# Mutating a minibinder against a DUF59 protein

The target was a DUF59 domain-containing protein from Actinomycetota.

Target sequence: MAENVTLTTKGSGDSESEDQEIIGIVWSTLSQVYDPELGIDLVSLGLIYDVSKDGDTVNIKMTLTTPGCPASENLPDMAQLSVSFALKDRAKVNLDVVWDPPWDVSMMNPDTAMGLGF

Starting binder: ETKYRFEILVDILFKDDDIWSELSSQRMDEEEAKETMERMKEYIEENSEDYEDLKDALDELFSSILRFFETTGRPINLGDVLRVLAFLKERPQ

Co-folded model of the target and the binder:
């Protein structure tokens, strides 16, 4: 599993099962969006701080490695539209860029950090 | 092994330098994007033997773009997003 959250099934056809599928699609999609400077996906970089679903809306919180960097200017929009495209009309997508806590290299996936020499 | 219809749409669009220059040159607001999407539709209709097979995929793409504008109110560089969407079915480089 890409997540470290314990999955709980409560019944078939339940809205929780649909929510779990939608959240899985979001994480999978974000793992295919790449930071153009580093060439590493957003999930492996640890840029995605939270993915949750509230009603028919998915809320994504993400950060950037360097505030105000022109090379990353479009990254939140690319992430948001890529997820919205993958979900179609199954959910609305809200994405917030957040700065607290500030990102640092320790937030990378450990295997990714090791591959870069950290 | 079915080639994704969205990849086919993007491949067709990449052949028109004028459309891709416009999509990539700057961020578009909703009204600019709607005008461009009409030209994208016309180009795909004229240059696809399989338009009826692609029509629903094109409508899905346009709906996603419009939903982005409804949700955010921000202009976007559609060329950059479409390039990312073409890669979503493939492994990272």
């Amino acid at each position: 599993m890409a997540e470290n959250v314990t999955l709980t099934t409560k019944g078939s056809g339940d809205s929780e099962s649909e929510d779990q599928e939608i959240i899985g699609i979001v994480w999978s999609t974000l793992s295919q969006v790449y930071d153009p400077e580093l060439g590493i996906d957003l999930v492996s970089l640890g840029l995605i701080y939270d993915v949750s679903k509230d009603g028919d809306t998915v809320n994504i919180k993400m950060t950037l490695t360097t505030p105000g960097c022109p090379a990353s200017e479009n990254l939140p929009d690319m992430a948001q539209l890529s997820v919205s495209f993958a979900l179609k009309d199954r959910a609305k997508v809200n994405l917030d860029v957040v700065w607290d806590p500030p990102w640092d290299v320790s937030m990378m996936n450990p295997d990714t950090a090791m591959g870069l020499g950290f | 092994e079915t080639k994704y219809r969205f990849e086919i749409l993007v491949d067709i669009l990449f052949k028109d330098d004028d459309i891709w220059s416009e999509l990539s040159s700057q961020r578009m607001d909703e009204e600019e994007a709607k005008e461009t999407m009409e030209r994208m539709k016309e180009y795909i209709e004229e240059n696809s033997e399989d338009y009826e097979d692609l029509k629903d995929a094109l409508d899905e793409l346009f709906s996603s773009i419009l939903r982005f504008f409804e949700t955010t109110g921000r202009p976007i560089n559609l060329g950059d997003v479409l390039r990312v969407l073409a890669f979503l079915k493939e492994r990272p480089q």

All structures and outcomes here are a model's predictions, plausible but never measured.

## 1. Binder positions 67 and 88

The first variant changed arginine 67 to valine and leucine 88 to histidine. Arg67 had grazed target Ser84, Lys88 and Asp89, while Leu88 had rested against target Gln32. The calculation disfavored the pair. The binder could not be placed reliably, so neither mutation could be singled out.

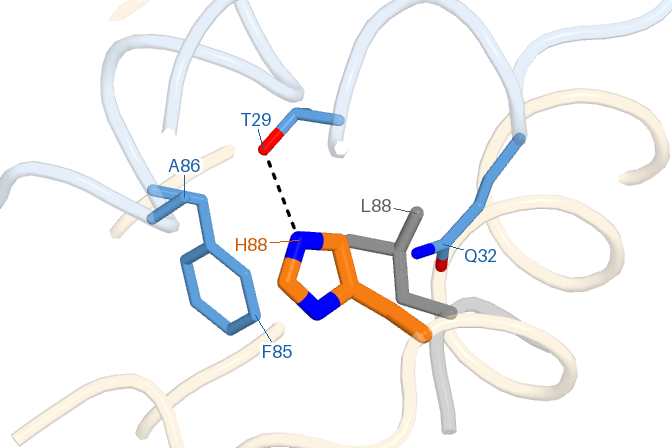
Binder leucine 88 (gray) to histidine (orange), with target Thr29, Gln32, Phe85 and Ala86 (blue). Each close-up shows one of several predicted models, with close polar atoms joined by dashes; the discussion ignores those that don't recur across predictions.

## 2. Binder positions 84 and 90

Valine 84 to isoleucine was combined with glutamate 90 to tyrosine. Val84 had packed against target Val33 and Met78, and Glu90 had brushed target Gln32. This variant ranked worse, with an uncertain binding position. Extra bulk at 84 may have crowded a snug hydrophobic contact, though the tyrosine could also have been responsible.

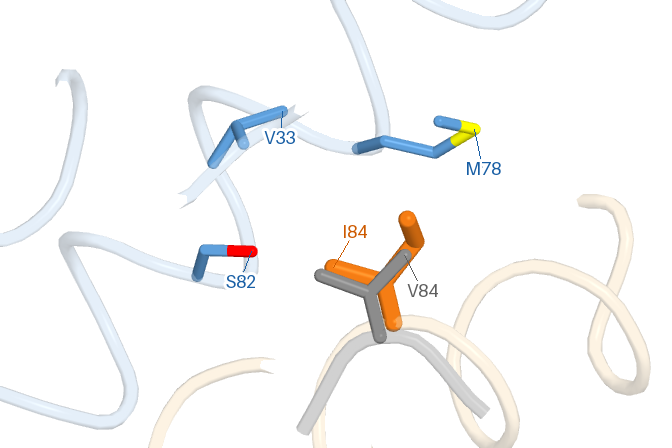
Binder valine 84 to isoleucine, beside target Val33, Met78 and Ser82.

## 3. Binder position 88

The mutation of leucine 88 to serine altered the side chain lying against target Gln32. Binding was predicted to be weaker, and no dependable arrangement emerged. Small, polar serine probably could not replace leucine's nonpolar surface.

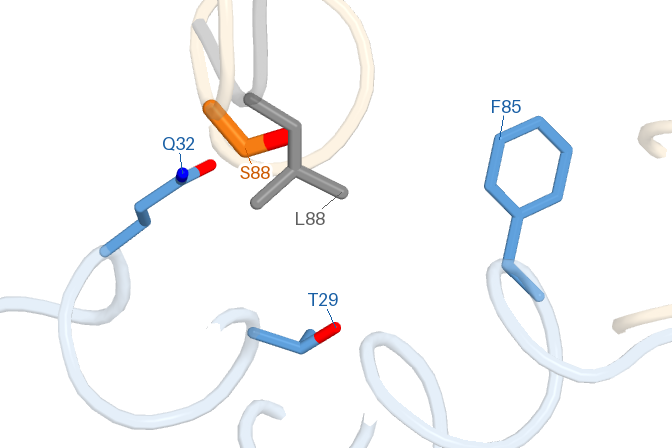
Binder leucine 88 to serine, near target Thr29, Gln32 and Phe85.

## 4. Binder positions 67 and 92

Arginine 67 to glutamine came with proline 92 to asparagine. Arg67 had skimmed target Ser84, Lys88 and Asp89, whereas Pro92 had no lasting partner. The variant came out behind in the prediction, its placement unresolved. Both substitutions tried at 67 removed a positive charge near target Asp89, a possible cost, but neither was tested alone.

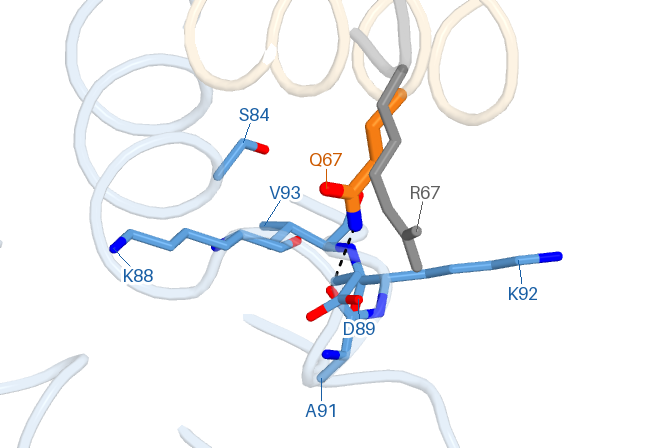
Binder arginine 67 to glutamine, with target Ser84, Lys88, Asp89 and Val93.

## 5. Binder position 65

A single mutation, isoleucine 65 to valine, shortened a helix 4 residue that just reached target Leu81. The calculation favored it, and the variant became the parent sequence.

Val65 still only grazed Leu81, but other contacts moved. Binder Ile76 traded target Asp77 for Met78, binder Leu88 replaced binder Leu85 against target Ser82, and binder Phe68 left target Gln80. The smaller side chain may have let the helices settle differently.

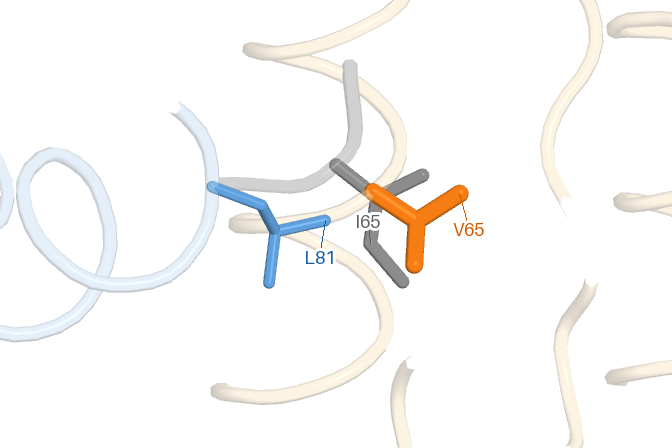
Binder isoleucine 65 to valine, next to target Leu81.

## 6. Binder positions 63, 76 and 88

This variant changed serine 63 to arginine, isoleucine 76 to proline and leucine 88 to tyrosine. Ser63 had no regular contact, Ile76 had leaned on target Met78, and Leu88 on target Gln32, Ser82 and Phe85. The result ranked far worse.

The binder shifted. Arg63 formed a salt bridge with target Asp89, Pro76 met target Leu81, and Tyr88 kept only target Phe85. Losses included binder Phe6 against target Phe85 and binder Val81 against target Leu81. The new contacts apparently could not offset the disturbed packing.

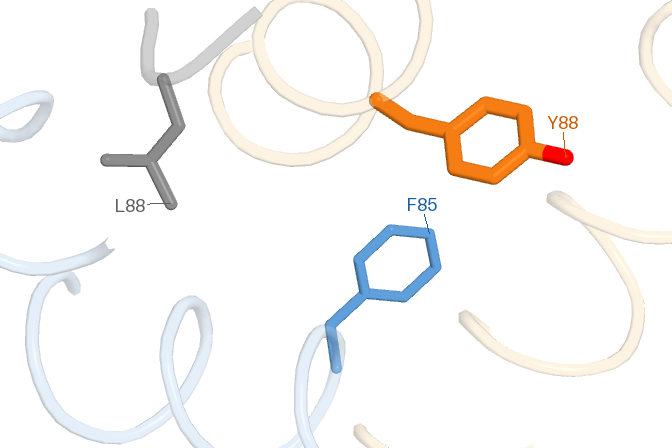
Binder leucine 88 to tyrosine beside target Phe85, with the old binder overlaid on the new pose.

## 7. Binder position 80

Changing aspartate 80 to valine replaced a residue that hydrogen-bonded to target Asn74 and touched target Met78. This was predicted to diminish binding sharply, and the model found no convincing complex. Valine's side chain cannot hydrogen-bond, and in this parent sequence perhaps nothing made up for that.

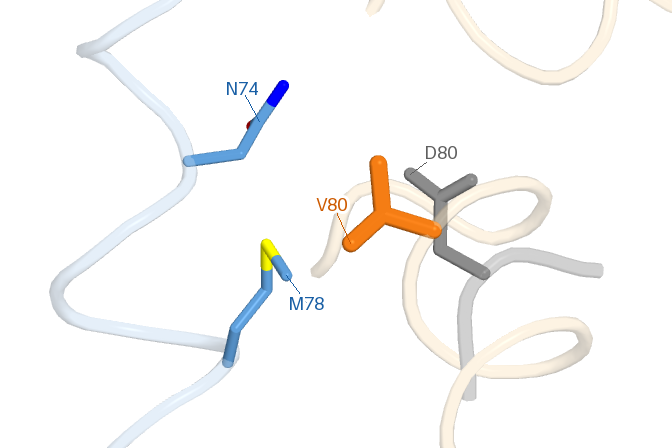
Binder aspartate 80 to valine, with target Asn74 and Met78.

## 8. Binder position 81

The mutation of valine 81 to isoleucine added a carbon where the binder met target Met78 and Leu81. The variant fell far behind in the prediction and could not be positioned with confidence. Since both residues are hydrophobic and beta-branched, lack of room was the likely problem.

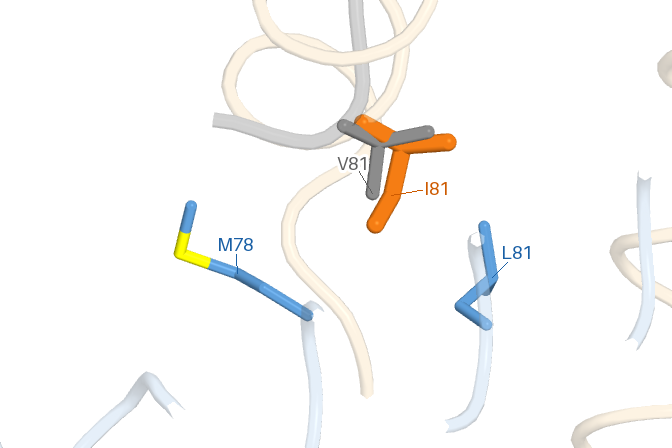
Binder valine 81 to isoleucine, facing target Met78 and Leu81.

## 9. Binder positions 83 and 91

Arginine 83 to asparagine was paired with arginine 91 to leucine. Neither arginine had consistently touched the target. The pair ranked worse. Asn83 stayed clear, while Leu91 reached target Phe85 and Ala86. This added hydrophobic contact left the decline unexplained.

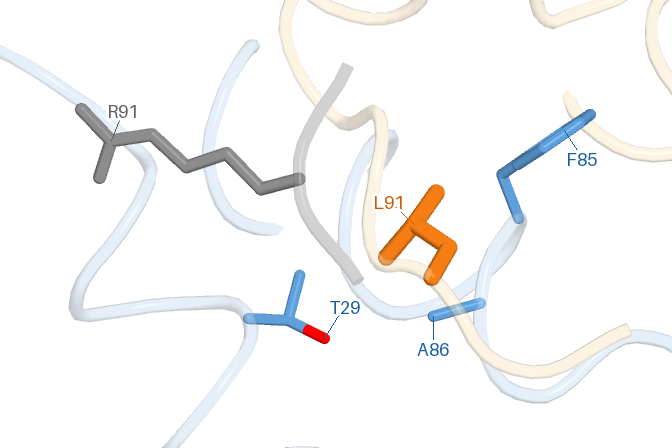
Binder arginine 91 to leucine near target Thr29, Phe85 and Ala86, with the old binder overlaid on the new pose.

## 10. Binder positions 64 and 83

Serine 64 to alanine was tried with arginine 83 to asparagine. Ser64 had lightly touched target Leu81 and Phe85, and Arg83 had no steady partner. The variant was predicted to bind more tightly, so both mutations joined the parent sequence.

Ala64 packed against target Phe85, Asn83 remained uninvolved, and binder Leu88 lost target Ser82. Alanine suits helices and spares burying a hydroxyl against an aromatic ring. That made it a plausible contributor, although it was never tested separately.

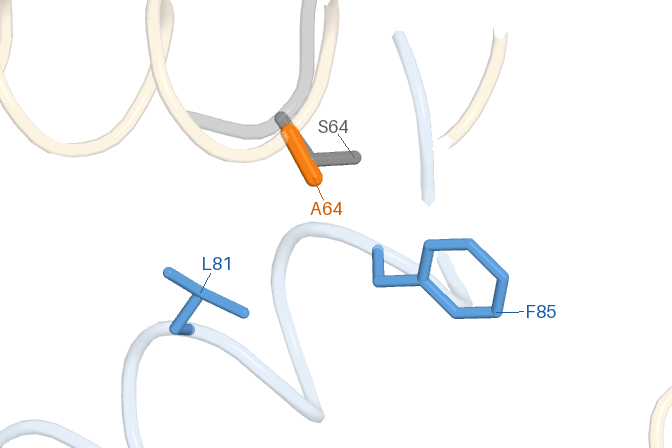
Binder serine 64 to alanine, with target Leu81 and Phe85.

## 11. Binder position 88

Changing leucine 88 to phenylalanine put a ring at the position touching target Gln32 and Phe85. The calculation strongly disfavored it. Phe88 kept both partners and added target Thr29, so lost contacts were not the explanation. As histidine, serine and tyrosine had also appeared in lower-ranked variants, the site seemed to prefer leucine's particular size and shape.

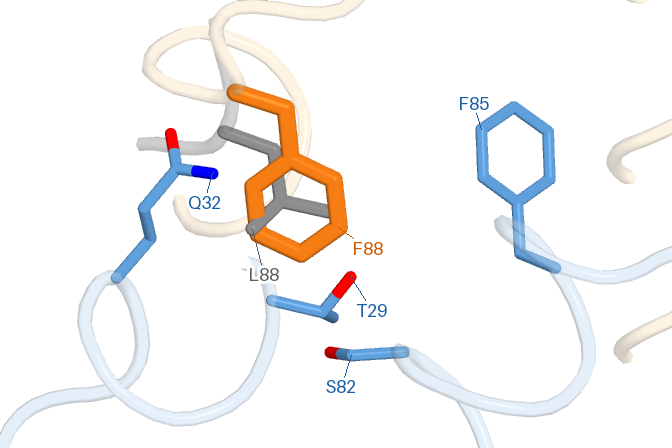
Binder leucine 88 to phenylalanine, among target Thr29, Gln32, Ser82 and Phe85.

## 12. Binder position 85

The mutation of leucine 85 to glutamine replaced a side chain resting on target Phe85. Predicted binding was much weaker, with no trustworthy placement. A polar amide was probably costly to bury in this nonpolar spot.

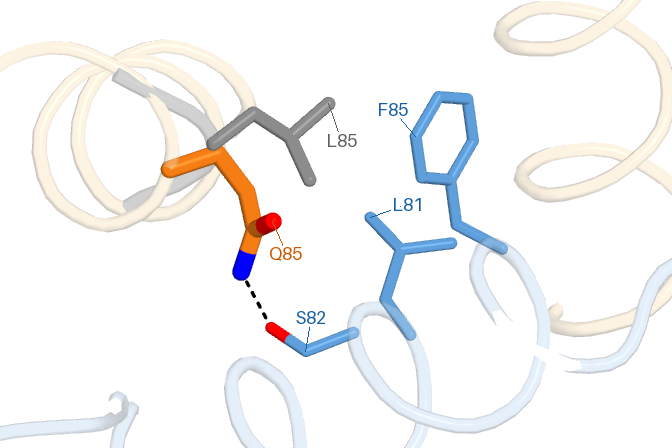
Binder leucine 85 to glutamine, near target Leu81, Ser82 and Phe85.

## 13. Binder positions 36 and 87

Threonine 36 to glutamate accompanied phenylalanine 87 to valine. Thr36 had no persistent target contact, and Phe87 had brushed target Gln32. The variant ranked much worse.

Glu36 found no partner and Val87 still skimmed Gln32, but binder Asp80 lost target Met78 and binder Leu88 lost target Phe85. The effect looked indirect, perhaps a loosening of helix 5, and could have come from either mutation.

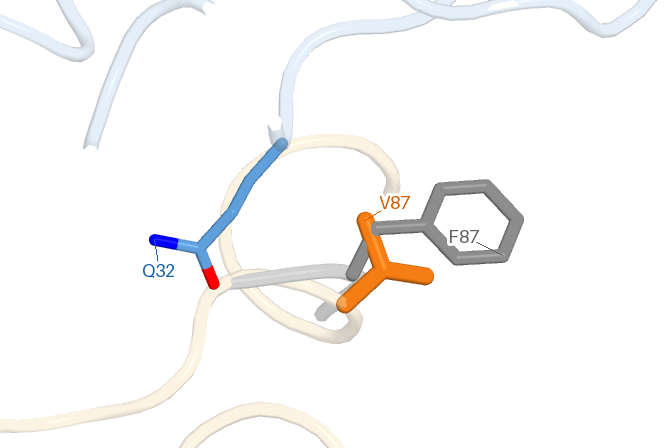
Binder phenylalanine 87 to valine, beside target Gln32.

## 14. Binder positions 63, 71 and 80

This variant combined serine 63 to arginine, threonine 71 to glutamine and aspartate 80 to valine. Ser63 had no regular partner, Thr71 had grazed target Gln80 and Val93, and Asp80 had hydrogen-bonded to target Asn74 and touched Met78. The combination was predicted to boost binding and became the parent sequence.

Arg63 made no lasting contact. The longer Gln71 hydrogen-bonded to target Gln80 and lay against Val93, while Val80 packed against target Asn74, Asp77 and Met78. Binder Asn77 took over hydrogen bonding to target Asn74 from binder Asp80 and Arg27. Binder Val65 and Thr72 gained target Leu81 and Gln80, respectively, while binder Val81 lost target Met78 and Leu81.

Valine at 80 had ranked far worse alone in an earlier parent sequence. The replacement hydrogen bonds may have made it acceptable here, but no single mutation could be credited.

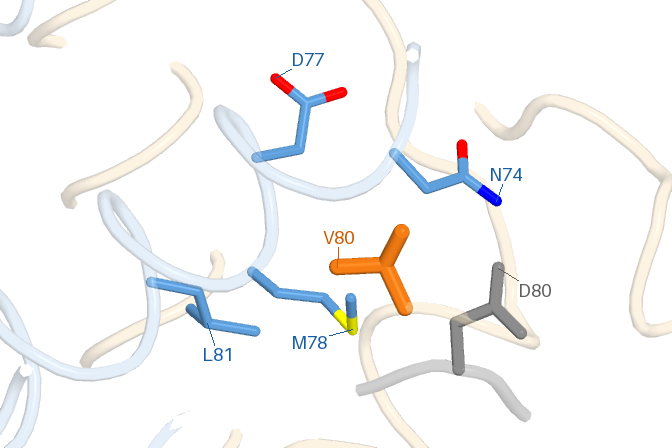
Binder aspartate 80 to valine, with target Asn74, Asp77, Met78 and Leu81.

## 15. Binder positions 43 and 76

Tyrosine 43 to phenylalanine was joined by isoleucine 76 to proline. Tyr43 had no steady target contact, and Ile76 now only brushed target Leu81. The variant came out far behind in the prediction.

Phe43 remained uninvolved. Pro76 and binder Val80 met target Leu81, and binder Leu61 reached target Phe85, but binder Val84 lost target Met78. Proline's rigid backbone may have distorted the loop before helix 5, consistent with variant 6, although it was never tried alone.

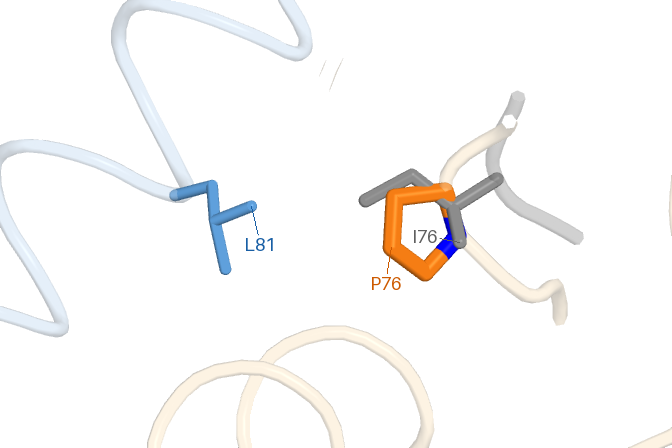
Binder isoleucine 76 to proline, next to target Leu81.

## 16. Binder positions 87 and 90

Phenylalanine 87 to valine was combined with glutamate 90 to alanine. Phe87 by now covered target Val33, Tyr34 and Met78, while Glu90 had no consistent partner. The calculation disfavored the pair. Val87 touched only target Gln32, and Ala90 made no stable contact. Valine was probably too short to cover the ring's hydrophobic patch, though the alanine's share was unknown.

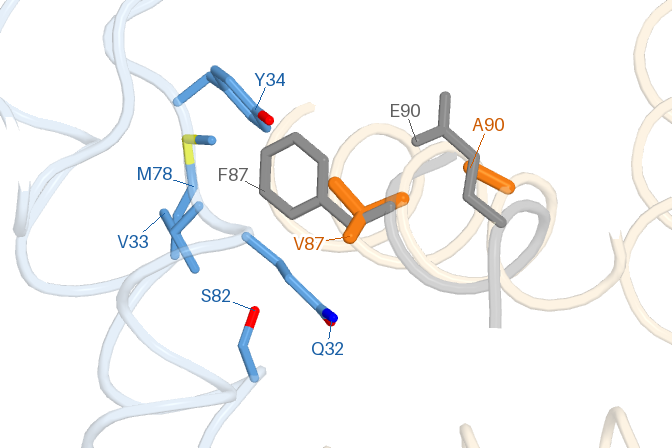
Binder phenylalanine 87 to valine and glutamate 90 to alanine, with target Gln32, Val33, Tyr34, Met78 and Ser82.

## The final design and the target's preferences

Variant 14 was the best overall, ranking far better than the start with a confidently predicted interface. Its new residues were Arg63, Ala64, Val65, Gln71, Val80 and Asn83.

Final binder: ETKYRFEILVDILFKDDDIWSELSSQRMDEEEAKETMERMKEYIEENSEDYEDLKDALDELFRAVLRFFEQTGRPINLGVVLNVLAFLKERPQ

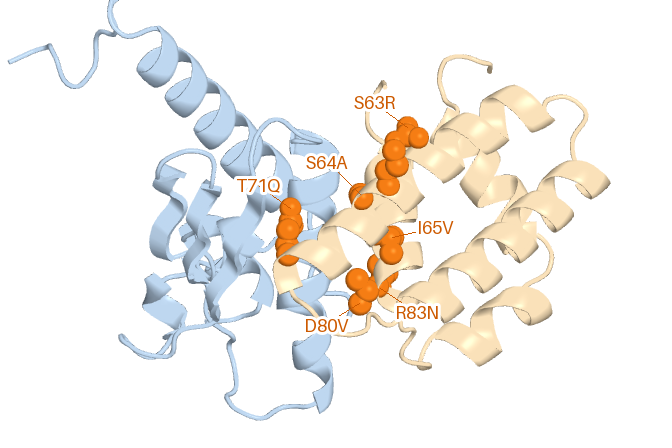
The final complex, with the target pale blue, the binder pale orange and the mutated side chains as orange spheres.

The predictions favored closely fitted nonpolar side chains from binder helices 4 and 5 over target Met78, Leu81 and Phe85. Small Ala64 and branched Leu88 lay against target Phe85, as did binder Phe6 and Glu60. Binder Val65 met target Leu81, binder Val84 spanned target Met78 and Leu81, and the ring of binder Phe87 covered target Val33, Tyr34 and Met78. Binder Phe68 lay across target Asp77 and Gln80.

Around this core, the favored design supplied polar partners. Binder Gln71 and Asn77 hydrogen-bonded to target Gln80 and Asn74, respectively. Binder Arg67 and Arg74 paired with target Asp89 and Asp77, and Arg67 also bonded to the backbone of target Ser84. Valine at binder position 80 was favored only alongside other mutations, when target Asn74 had another partner.

Single mutations argued against enlarging binder Val81, making Leu85 polar, or giving position 88 a small polar or aromatic side chain. Combined mutations suggested, less firmly, keeping binder Arg67, Val84 and Phe87 and avoiding proline at 76. Added contacts did not by themselves improve the prediction, which seemed to depend more on fit.